Researcher: The surface this binder covers is a largely helical patch, with leucines and a phenylalanine bordered by charged side chains. It belongs to an aryl-sulfate sulfotransferase from Alphaproteobacteria, possibly one domain of it.

Target sequence: MAVRKRSITIAGHRTSYSIEDAFQDGLATLADKEGLSVAALIARIDAQRPPDANLSSALRLYVLQAAREGRLADHAPTGQAPTGQDPPAPNAPHPR

Starting minibinder, 67 residues in three helices: SNLEGNRAALRILARPLRAIMENGEDAEERFEDFRKMLKDLVKEDPSWLEVYREFEKMYKEWKKRRA

Here is the predicted structure of the unmutated complex.
């Protein structure tokens, strides 16, 4: 509904941020696609953000950027979103 | 192209902006927060300009309905 303040512990540091549910949902989707917890994704974004950008702004921007890159495609019918659990190399590990 | 990506970004914004338009009380501050964010994106990458323009259109329409 309104923007919500959230508290999380990242690498031993208490961090808070305020984002709308739509952005939080986007972070959850992106974290799942990357095989990360949402906390781990937020920690990475926090570590990389410019010093003049607050965490909430950095999180919103990350989600918008990902959406524009097609990483939050809402009409990907198969194989694109939730079932990317096969991380094996395209080549077999046995050389022939 | 950026058109499909810009539409995806606008879909992310649609829900929070609709909530702002329905709830009213701190809406101007919340619109200004999104405006500043989008202006910063356009400064770094002008291809965001379409997203910014659509946001501005929604903001101006919302302001007129409240007048």
């Amino acid at each position: 509904m309104a923007v919500r303040k959230r508290s999380i512990t990242i690498a031993g540091h208490r961090t808070s941020y305020s984002i709308e549910d739509a952005f939080q949902d986007g972070l959850a989707t992106l974290a799942d696609k990357e095989g990360l917890s949402v906390a781990a994704l937020i920690a990475r974004i926090d570590a990389q953000r410019p010093p003049d950008a607050n965490l909430s702004s950095a999180l919103r921007l990350y989600v918008l950027q990902a959406a524009r890159e097609g990483r939050l495609a809402d009409h990907a019918p198969t194989g694109q979103a939730p079932t990317g659990q096969d991380p094996p190399a395209p080549n077999a590990p046995h050389p022939r | 192209s950026n058109l499909e990506g810009n539409r995806a970004a606008l879909r992310i914004l649609a829900r929070p902006l609709r909530a702002i338009m329905e709830n009213g009380e701190d809406a101007e501050e919340r619109f200004e927060d999104f405006r500043k964010m989008l202006k910063d994106l356009v400064k770094e990458d002008p291809s965001w300009l379409e997203v910014y323009r659509e946001f501005e259109k929604m903001y101006k329409e919302w302001k007129k309905r409240r007048a």

Modeller: Every structure and binding outcome we discuss is computed rather than measured. Each variant is built on the running best and compared with it.

Researcher: Binder Trp48, in helix 3, rests against target Leu64, Gln65 and Arg68, while Ala19 has no steady contact. Are Ala19 to Met and Trp48 to Glu good or bad for binding?

Modeller: Very bad, by prediction. No reliable bound arrangement emerges. Replacing a large aromatic ring with a charge beside a leucine is the likelier cause, though the mutations aren't separated.

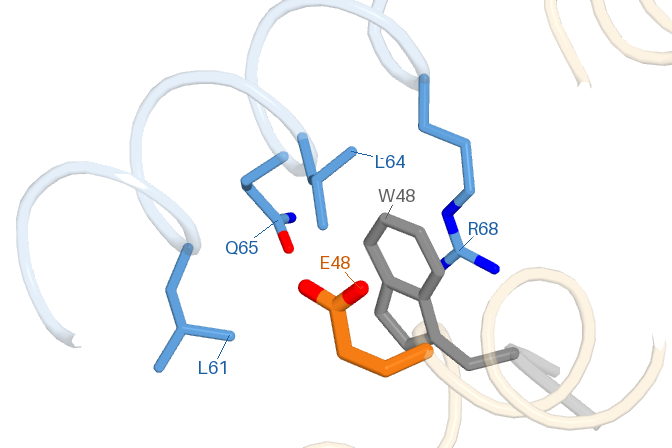
Trp48 to Glu, overlaid on the earlier pose near target Leu64, Gln65 and Arg68, with the old side chain gray, the new orange and the target blue. The close-ups each come from a single predicted structure, whose polar contacts are dashed; the text goes by what most predictions agree on, which may be fewer bonds.

Researcher: In binder helix 1, Ala9 grazes target Leu64 and Ala67, and Arg11 has no regular partner. Do Ala9 to Glu and Arg11 to Thr leave binding increased, decreased or unchanged?

Modeller: Sharply decreased in the prediction, with the binder's placement uncertain. Glutamate may be too large and too charged for that nonpolar spot.

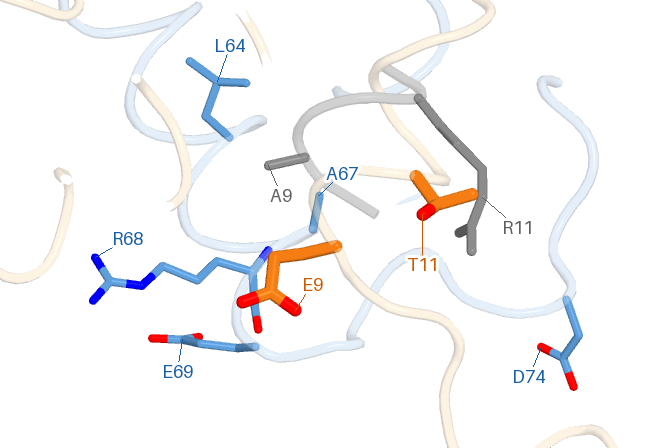
Ala9 to Glu and Arg11 to Thr, with target Leu64, Ala67 and Arg68.

Researcher: Binder Arg30, in helix 2, forms a salt bridge with target Glu20; Glu4 makes no lasting contact. Categorise Glu4 to Asp with Arg30 to Glu: affinity-enhancing, reducing or neutral?

Modeller: Affinity-reducing, as modelled. Glu30 only brushes target Val3, and binder Asp45 loses its bridge to target Arg68. Repulsion from target Glu20 is a plausible reason.

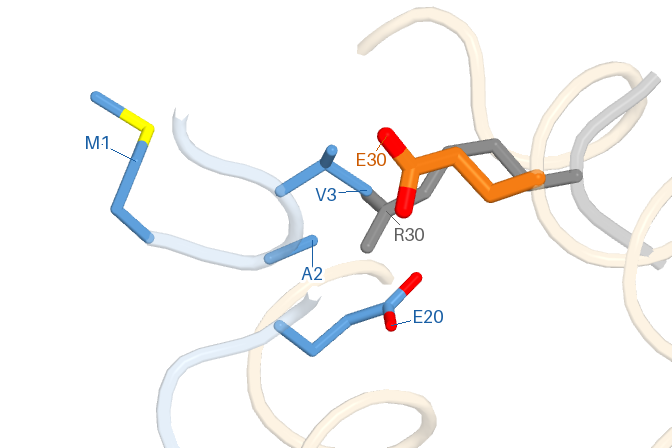
Arg30 to Glu, with target Val3 and Glu20.

Researcher: In helix 1, binder Asn6 hydrogen-bonds to target Arg68, while Arg15 lies against target Ala22 and pairs with Asp25. Do Asn6 to His and Arg15 to His damage binding?

Modeller: They do; predicted binding suffers, and the new contacts can't be trusted. Histidine, shorter than arginine and mostly neutral, probably cannot replace that salt bridge.

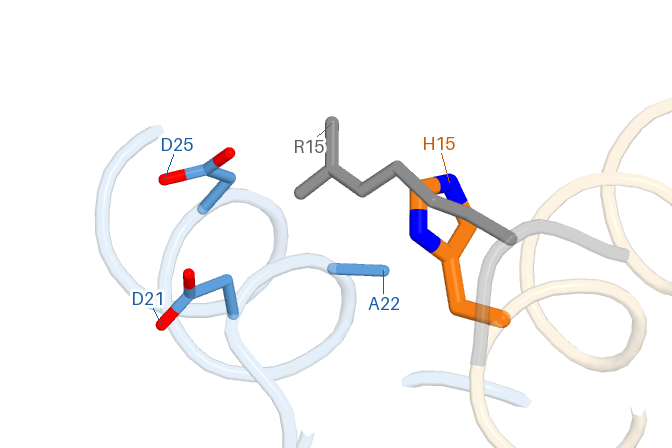
Arg15 to His, with target Ala22 and Asp25.

Researcher: Binder Phe34, in helix 2, sits against target Glu20 and Phe23. Good or bad: Phe34 to Gln, plus Asn6 to Asp beside target Arg68?

Modeller: Bad, the prediction says. Asp6 gains a salt bridge to that arginine, but Gln34 scarcely reaches the ring's former partners. The binder shifts, its Met37 leaving target Leu61 and its Asp45 leaving target Arg68. Lost aromatic packing may outweigh the new charge pair.

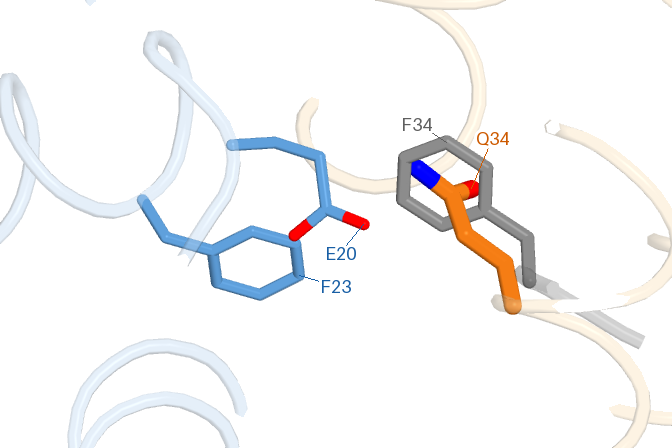
Phe34 to Gln near target Glu20 and Phe23, with the old binder overlaid on the new pose.

Researcher: Binder Ala8 touches target Ala67, and Ser47, in helix 3, hydrogen-bonds to target Arg68 through backbone and side chain. How would you classify Ala8 to Trp with Ser47 to Tyr?

Modeller: Computed binding is greatly decreased, and the complex has no dependable arrangement. Either bulky ring could crowd a place where a small residue fits.

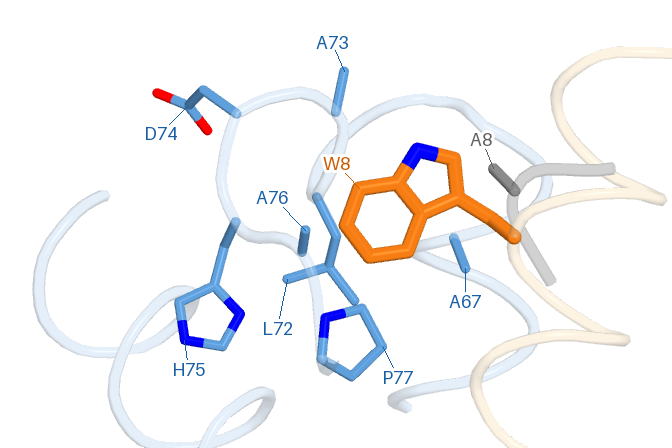
Ala8 to Trp, with target Ala67, Leu72 and Pro77.

Researcher: Categorise Arg30 to Gln, at the bridge to target Glu20, together with Trp62 to Tyr, a binder position with no steady contact.

Modeller: Affinity-neutral in the prediction. Gln30 has no stable partner, and binder Pro16 comes off target Ala22. The bridge seems dispensable, suggesting that the earlier glutamate did more than remove it.

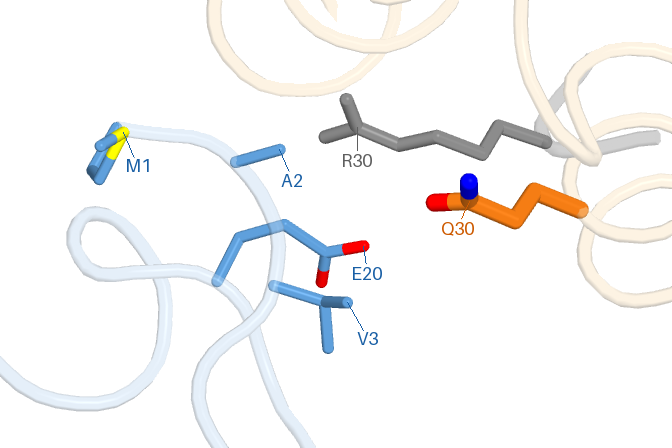
Arg30 to Gln, with target Val3 and Glu20.

Researcher: Binder Pro16, in helix 1, meets target Glu20 and Ala22. Is binding damaged by Pro16 to Lys with Trp48 to Glu, which replaces the ring against target Leu64, Gln65 and Arg68?

Modeller: It is; modelled binding suffers severely, with no credible placement. Both variants carrying Glu48 fare this way, which implicates losing the tryptophan without isolating it.

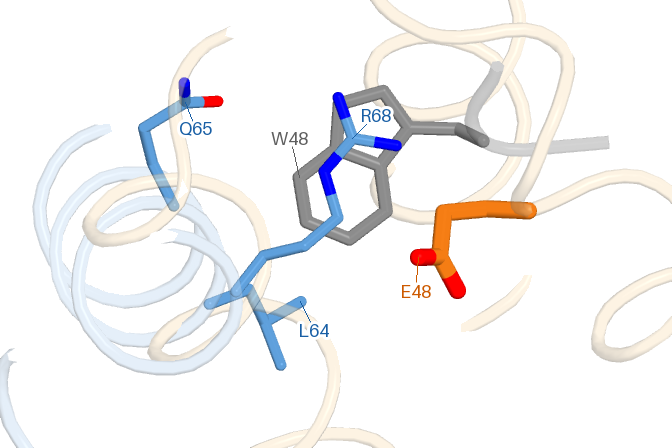
Trp48 to Glu, overlaid on the earlier pose near target Leu64, Gln65 and Arg68.

Researcher: Good or bad: Arg30 to Gln with Ser47 to Asp, changing the binder's polar links to target Glu20 and Arg68?

Modeller: Neither, as computed. Gln30 again lacks a partner, and Asp47 only skims target Arg68. Neither link appears essential, and an opposite charge nearby doesn't guarantee a salt bridge.

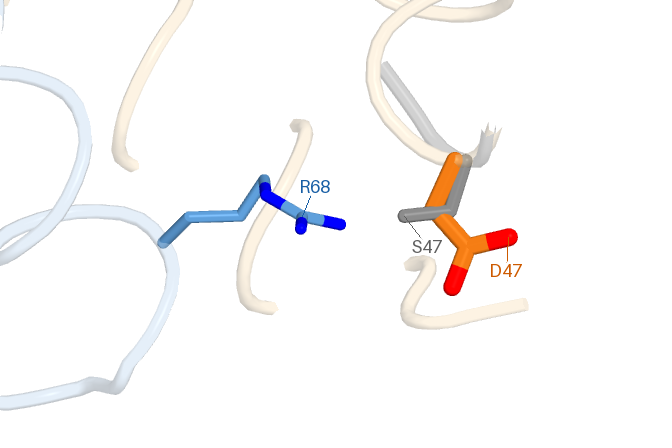
Ser47 to Asp, with target Arg68.

Researcher: Classify Asn6 to Trp with Phe34 to Asn. These replace a hydrogen bond to target Arg68 and the ring against target Glu20 and Phe23.

Modeller: Expected binding is much decreased, and the binder finds no convincing position. Both variants with a polar residue at 34 do poorly, so its hydrophobic surface probably matters, though bulky Trp6 could contribute.

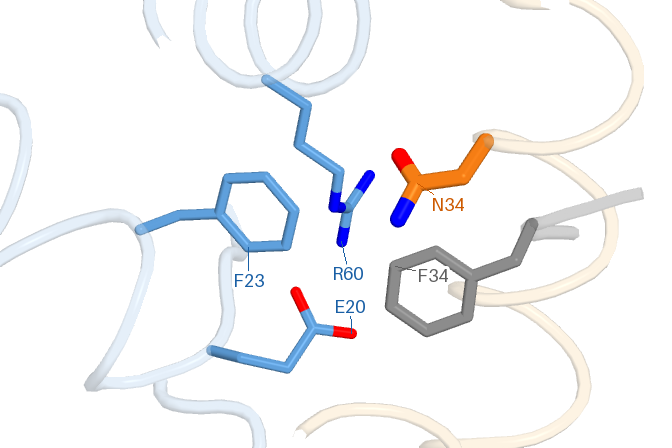
Phe34 to Asn, with target Glu20, Phe23 and Arg60.

Researcher: Binder Arg15 and Pro16 both touch target Ala22, and reach target Asp25 and Glu20 respectively. Which category fits Arg15 to Met with Pro16 to Gln?

Modeller: Affinity-reducing, by prediction. Gln16 lies against target Glu20, Ala22 and Phe23, but Met15 holds nothing steadily. Losing the bridge to target Asp25 is the likely cost. The starting design is still the running best.

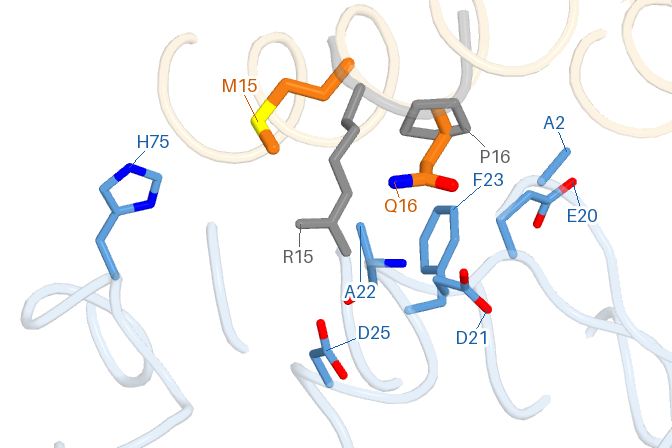
Pro16 to Gln and Arg15 to Met, with target Glu20, Ala22, Phe23 and Asp25.

Researcher: Binder Leu3, early in helix 1, has no consistent contact. Good or bad: Leu3 to Pro, plus Pro16 to Ala beside target Glu20 and Ala22?

Modeller: Good; predicted binding improves, and both mutations carry forward. Ala16 nestles against target Glu20 and Phe23. Binder Asn2 gains a hydrogen bond to the backbone of target Arg68, and binder Ile20 meets target Ala2. Proline strains the middle of a helix but is tolerated near its start, so helix 1 may sit better, though neither mutation can take sole credit.

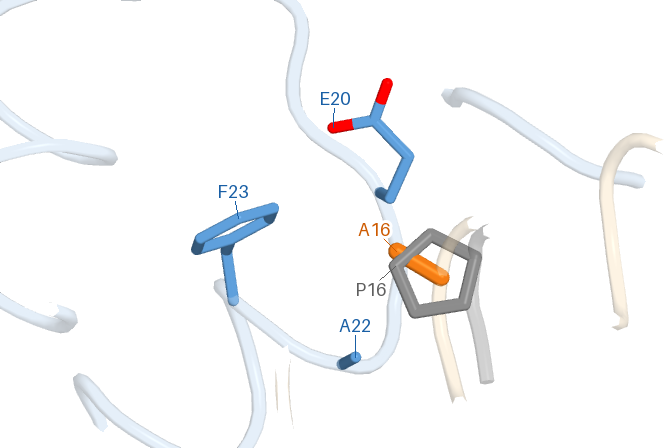
Pro16 to Ala, with target Glu20, Ala22 and Phe23.

Researcher: Binder Gly5 lightly touches target Ala67 and Arg68, and Asn6 hydrogen-bonds to that arginine. Do Gly5 to Tyr and Asn6 to Ser damage binding?

Modeller: They do; computed binding suffers. Tyr5 covers target Arg68, Glu69 and Gly70, but Ser6 hardly reaches the arginine, and binder Asn2 loses its bond to it. The added packing apparently fails to repay the lost hydrogen bonds.

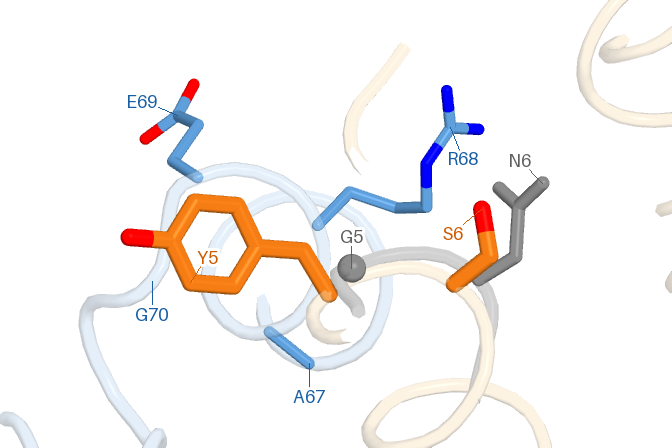
Gly5 to Tyr and Asn6 to Ser, with target Ala67, Arg68, Glu69 and Gly70.

Researcher: Binder Ala8 rests on target Ala67, while Val51, in helix 3, has no steady partner. Classify Ala8 to Val with Val51 to Tyr.

Modeller: Predicted binding is increased, and both join the running best. Val8 reaches target Leu72, and Tyr51 lies against target Arg68 and hydrogen-bonds to it. Helix 1 trades contacts: its Arg11, Ile12 and Ile20 gain target Pro77, Val63 and Glu20 respectively, while it loses packing against target Leu64 and Ala2. Modest nonpolar bulk at 8, a ring beside the arginine, or both may explain the gain.

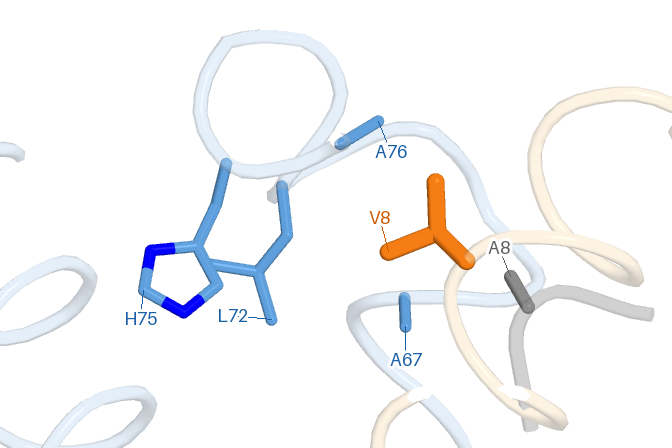
Ala8 to Val, with target Ala67 and Leu72.

Researcher: In this running best, neither binder Lys36 in helix 2 nor Asp45 in the following loop contacts the target steadily. Categorise Lys36 to Arg with Asp45 to Glu.

Modeller: Affinity-neutral as modelled, so neither is kept. The longer Glu45 forms a salt bridge with target Arg68, but binder Tyr51 loses its hydrogen bond there and Arg11 leaves target Pro77. Gains and losses may cancel.

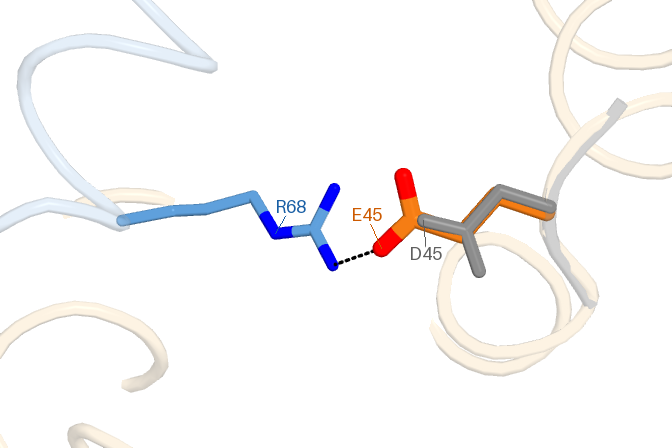
Asp45 to Glu, with target Arg68.

Researcher: Binder Arg30 now touches target Val3, hydrogen-bonds to Ser18 and bridges to Glu20, close to the like charge of target Arg60. Binder Leu41 lies on target Leu61. Do Arg30 to Phe and Leu41 to Glu damage binding?

Modeller: They do; predicted binding suffers heavily. Phe30 leans on target Glu20 and Arg60 without the polar bonds, and Glu41 stays against target Leu61. Since glutamine was tolerated at 30 earlier, I suspect the charge against leucine, although Arg30 now has more to lose.

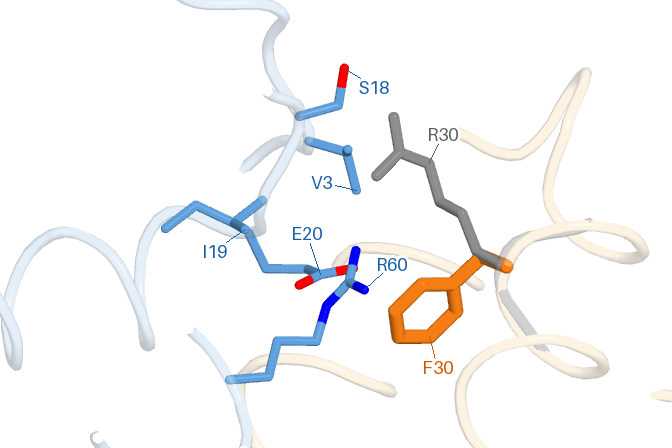
Arg30 to Phe, with target Ser18, Glu20 and Arg60.

Researcher: Binder Arg11 touches target Pro77, and Met37, in helix 2, spans target Arg60 and Leu61. Good or bad: Arg11 to Ser with Met37 to Ser?

Modeller: Very bad, as computed. Ser37 hydrogen-bonds to target Ser57 and still meets Leu61, and binder Asp33 gains a bridge to target Arg60. But Ser11 nearly loses target Pro77, and binder Phe34 and Trp48 each shed some packing. The polar gains probably cannot replace methionine's nonpolar bulk.

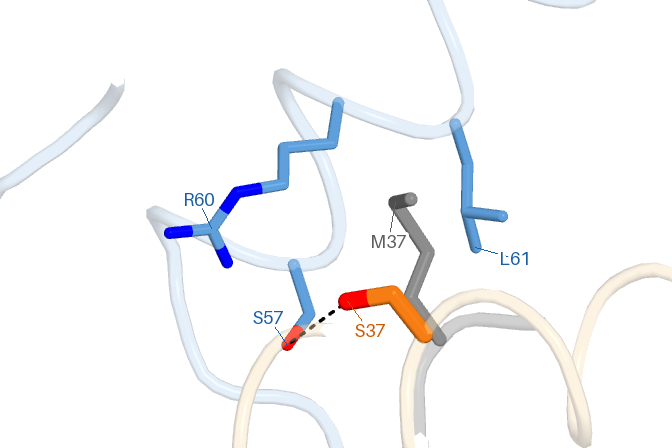
Met37 to Ser near target Ser57, Arg60 and Leu61, with the old binder overlaid on the new pose.

Researcher: Binder Ile12 sits among target Ala22, Phe23 and Val63. Classify Ile12 to Phe, together with Arg11 to Gln beside target Pro77.

Modeller: Strongly decreased binding is predicted. Phe12 keeps those partners and adds target Gly26, Ala67, Leu72 and Pro77, while Gln11 only grazes that proline and binder Arg30 loses a hydrogen bond to target Ser18. The contacts don't readily explain so large a drop. The ring may be too big, or Arg11 may now matter.

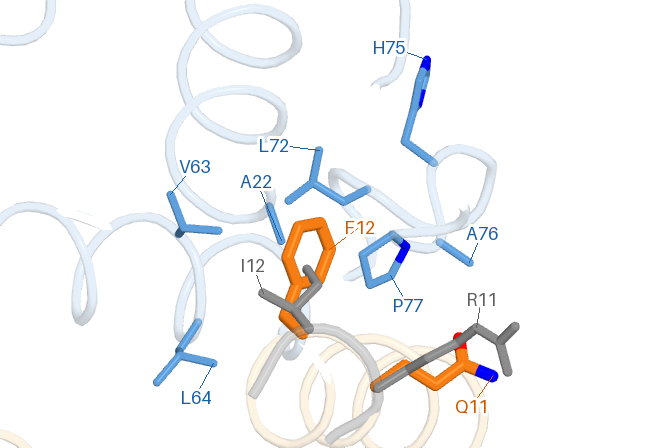
Ile12 to Phe and Arg11 to Gln, with target Ala22, Val63, Leu72 and Pro77.

Researcher: Binder Leu13 just brushes target Leu64, and Tyr51 both contacts and hydrogen-bonds to target Arg68. Categorise Leu13 to Phe with Tyr51 to Phe.

Modeller: Affinity-neutral in the prediction, so the running best stands. Phe13 settles against target Leu64, and Phe51 stays on target Arg68 without the hydrogen bond. Binder Arg11 and Met37 lose target Pro77 and Arg60 respectively. The hydroxyl may be dispensable, or Phe13 may compensate.

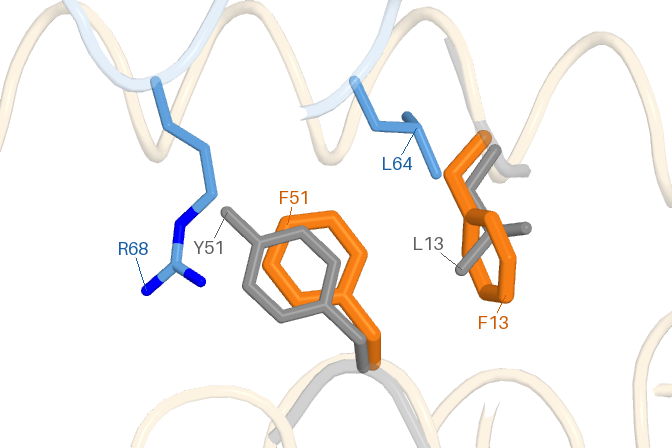
Tyr51 to Phe and Leu13 to Phe, with target Leu64 and Arg68.

Researcher: Which design is best overall?

Modeller: The one carrying Leu3 to Pro, Ala8 to Val, Pro16 to Ala and Val51 to Tyr. It is predicted to bind far better than the start, with a confidently modelled interface.

Its sequence: SNPEGNRVALRILARALRAIMENGEDAEERFEDFRKMLKDLVKEDPSWLEYYREFEKMYKEWKKRRA

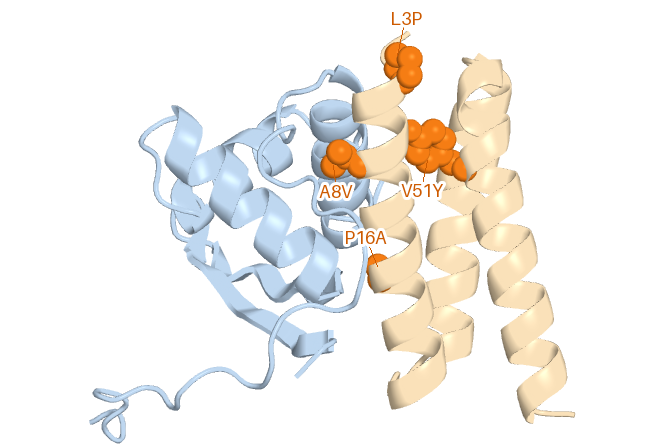
The final complex, with the target pale blue, the binder pale orange and side chains that differ from the start as orange spheres.

Researcher: What does this target want from a binder?

Modeller: The predictions favor nonpolar cover over target Phe23, Leu61, Val63 and Leu64. The binder supplies aromatic rings at 34 and 48, methionine at 37, leucine at 41 and isoleucine at 12. Along helix 1, they favor modest side chains, valine at 8 and alanine at 16.

At the rim, they favor binder Arg15 paired with target Asp25, and target Arg68 held by a hydrogen-bonding residue at binder position 6 and an aromatic ring at 51. Binder Arg11 may be worth keeping too, whereas Gln30 and Asp47 are tolerated in the starting design.

Because the mutations come in pairs, each assignment is an inference. Still, the predictions favor avoiding acidic side chains against the target's leucines or beside its Glu20, polar replacements at binder positions 34 and 37, and large rings at 8 or 12, even where the change adds contacts.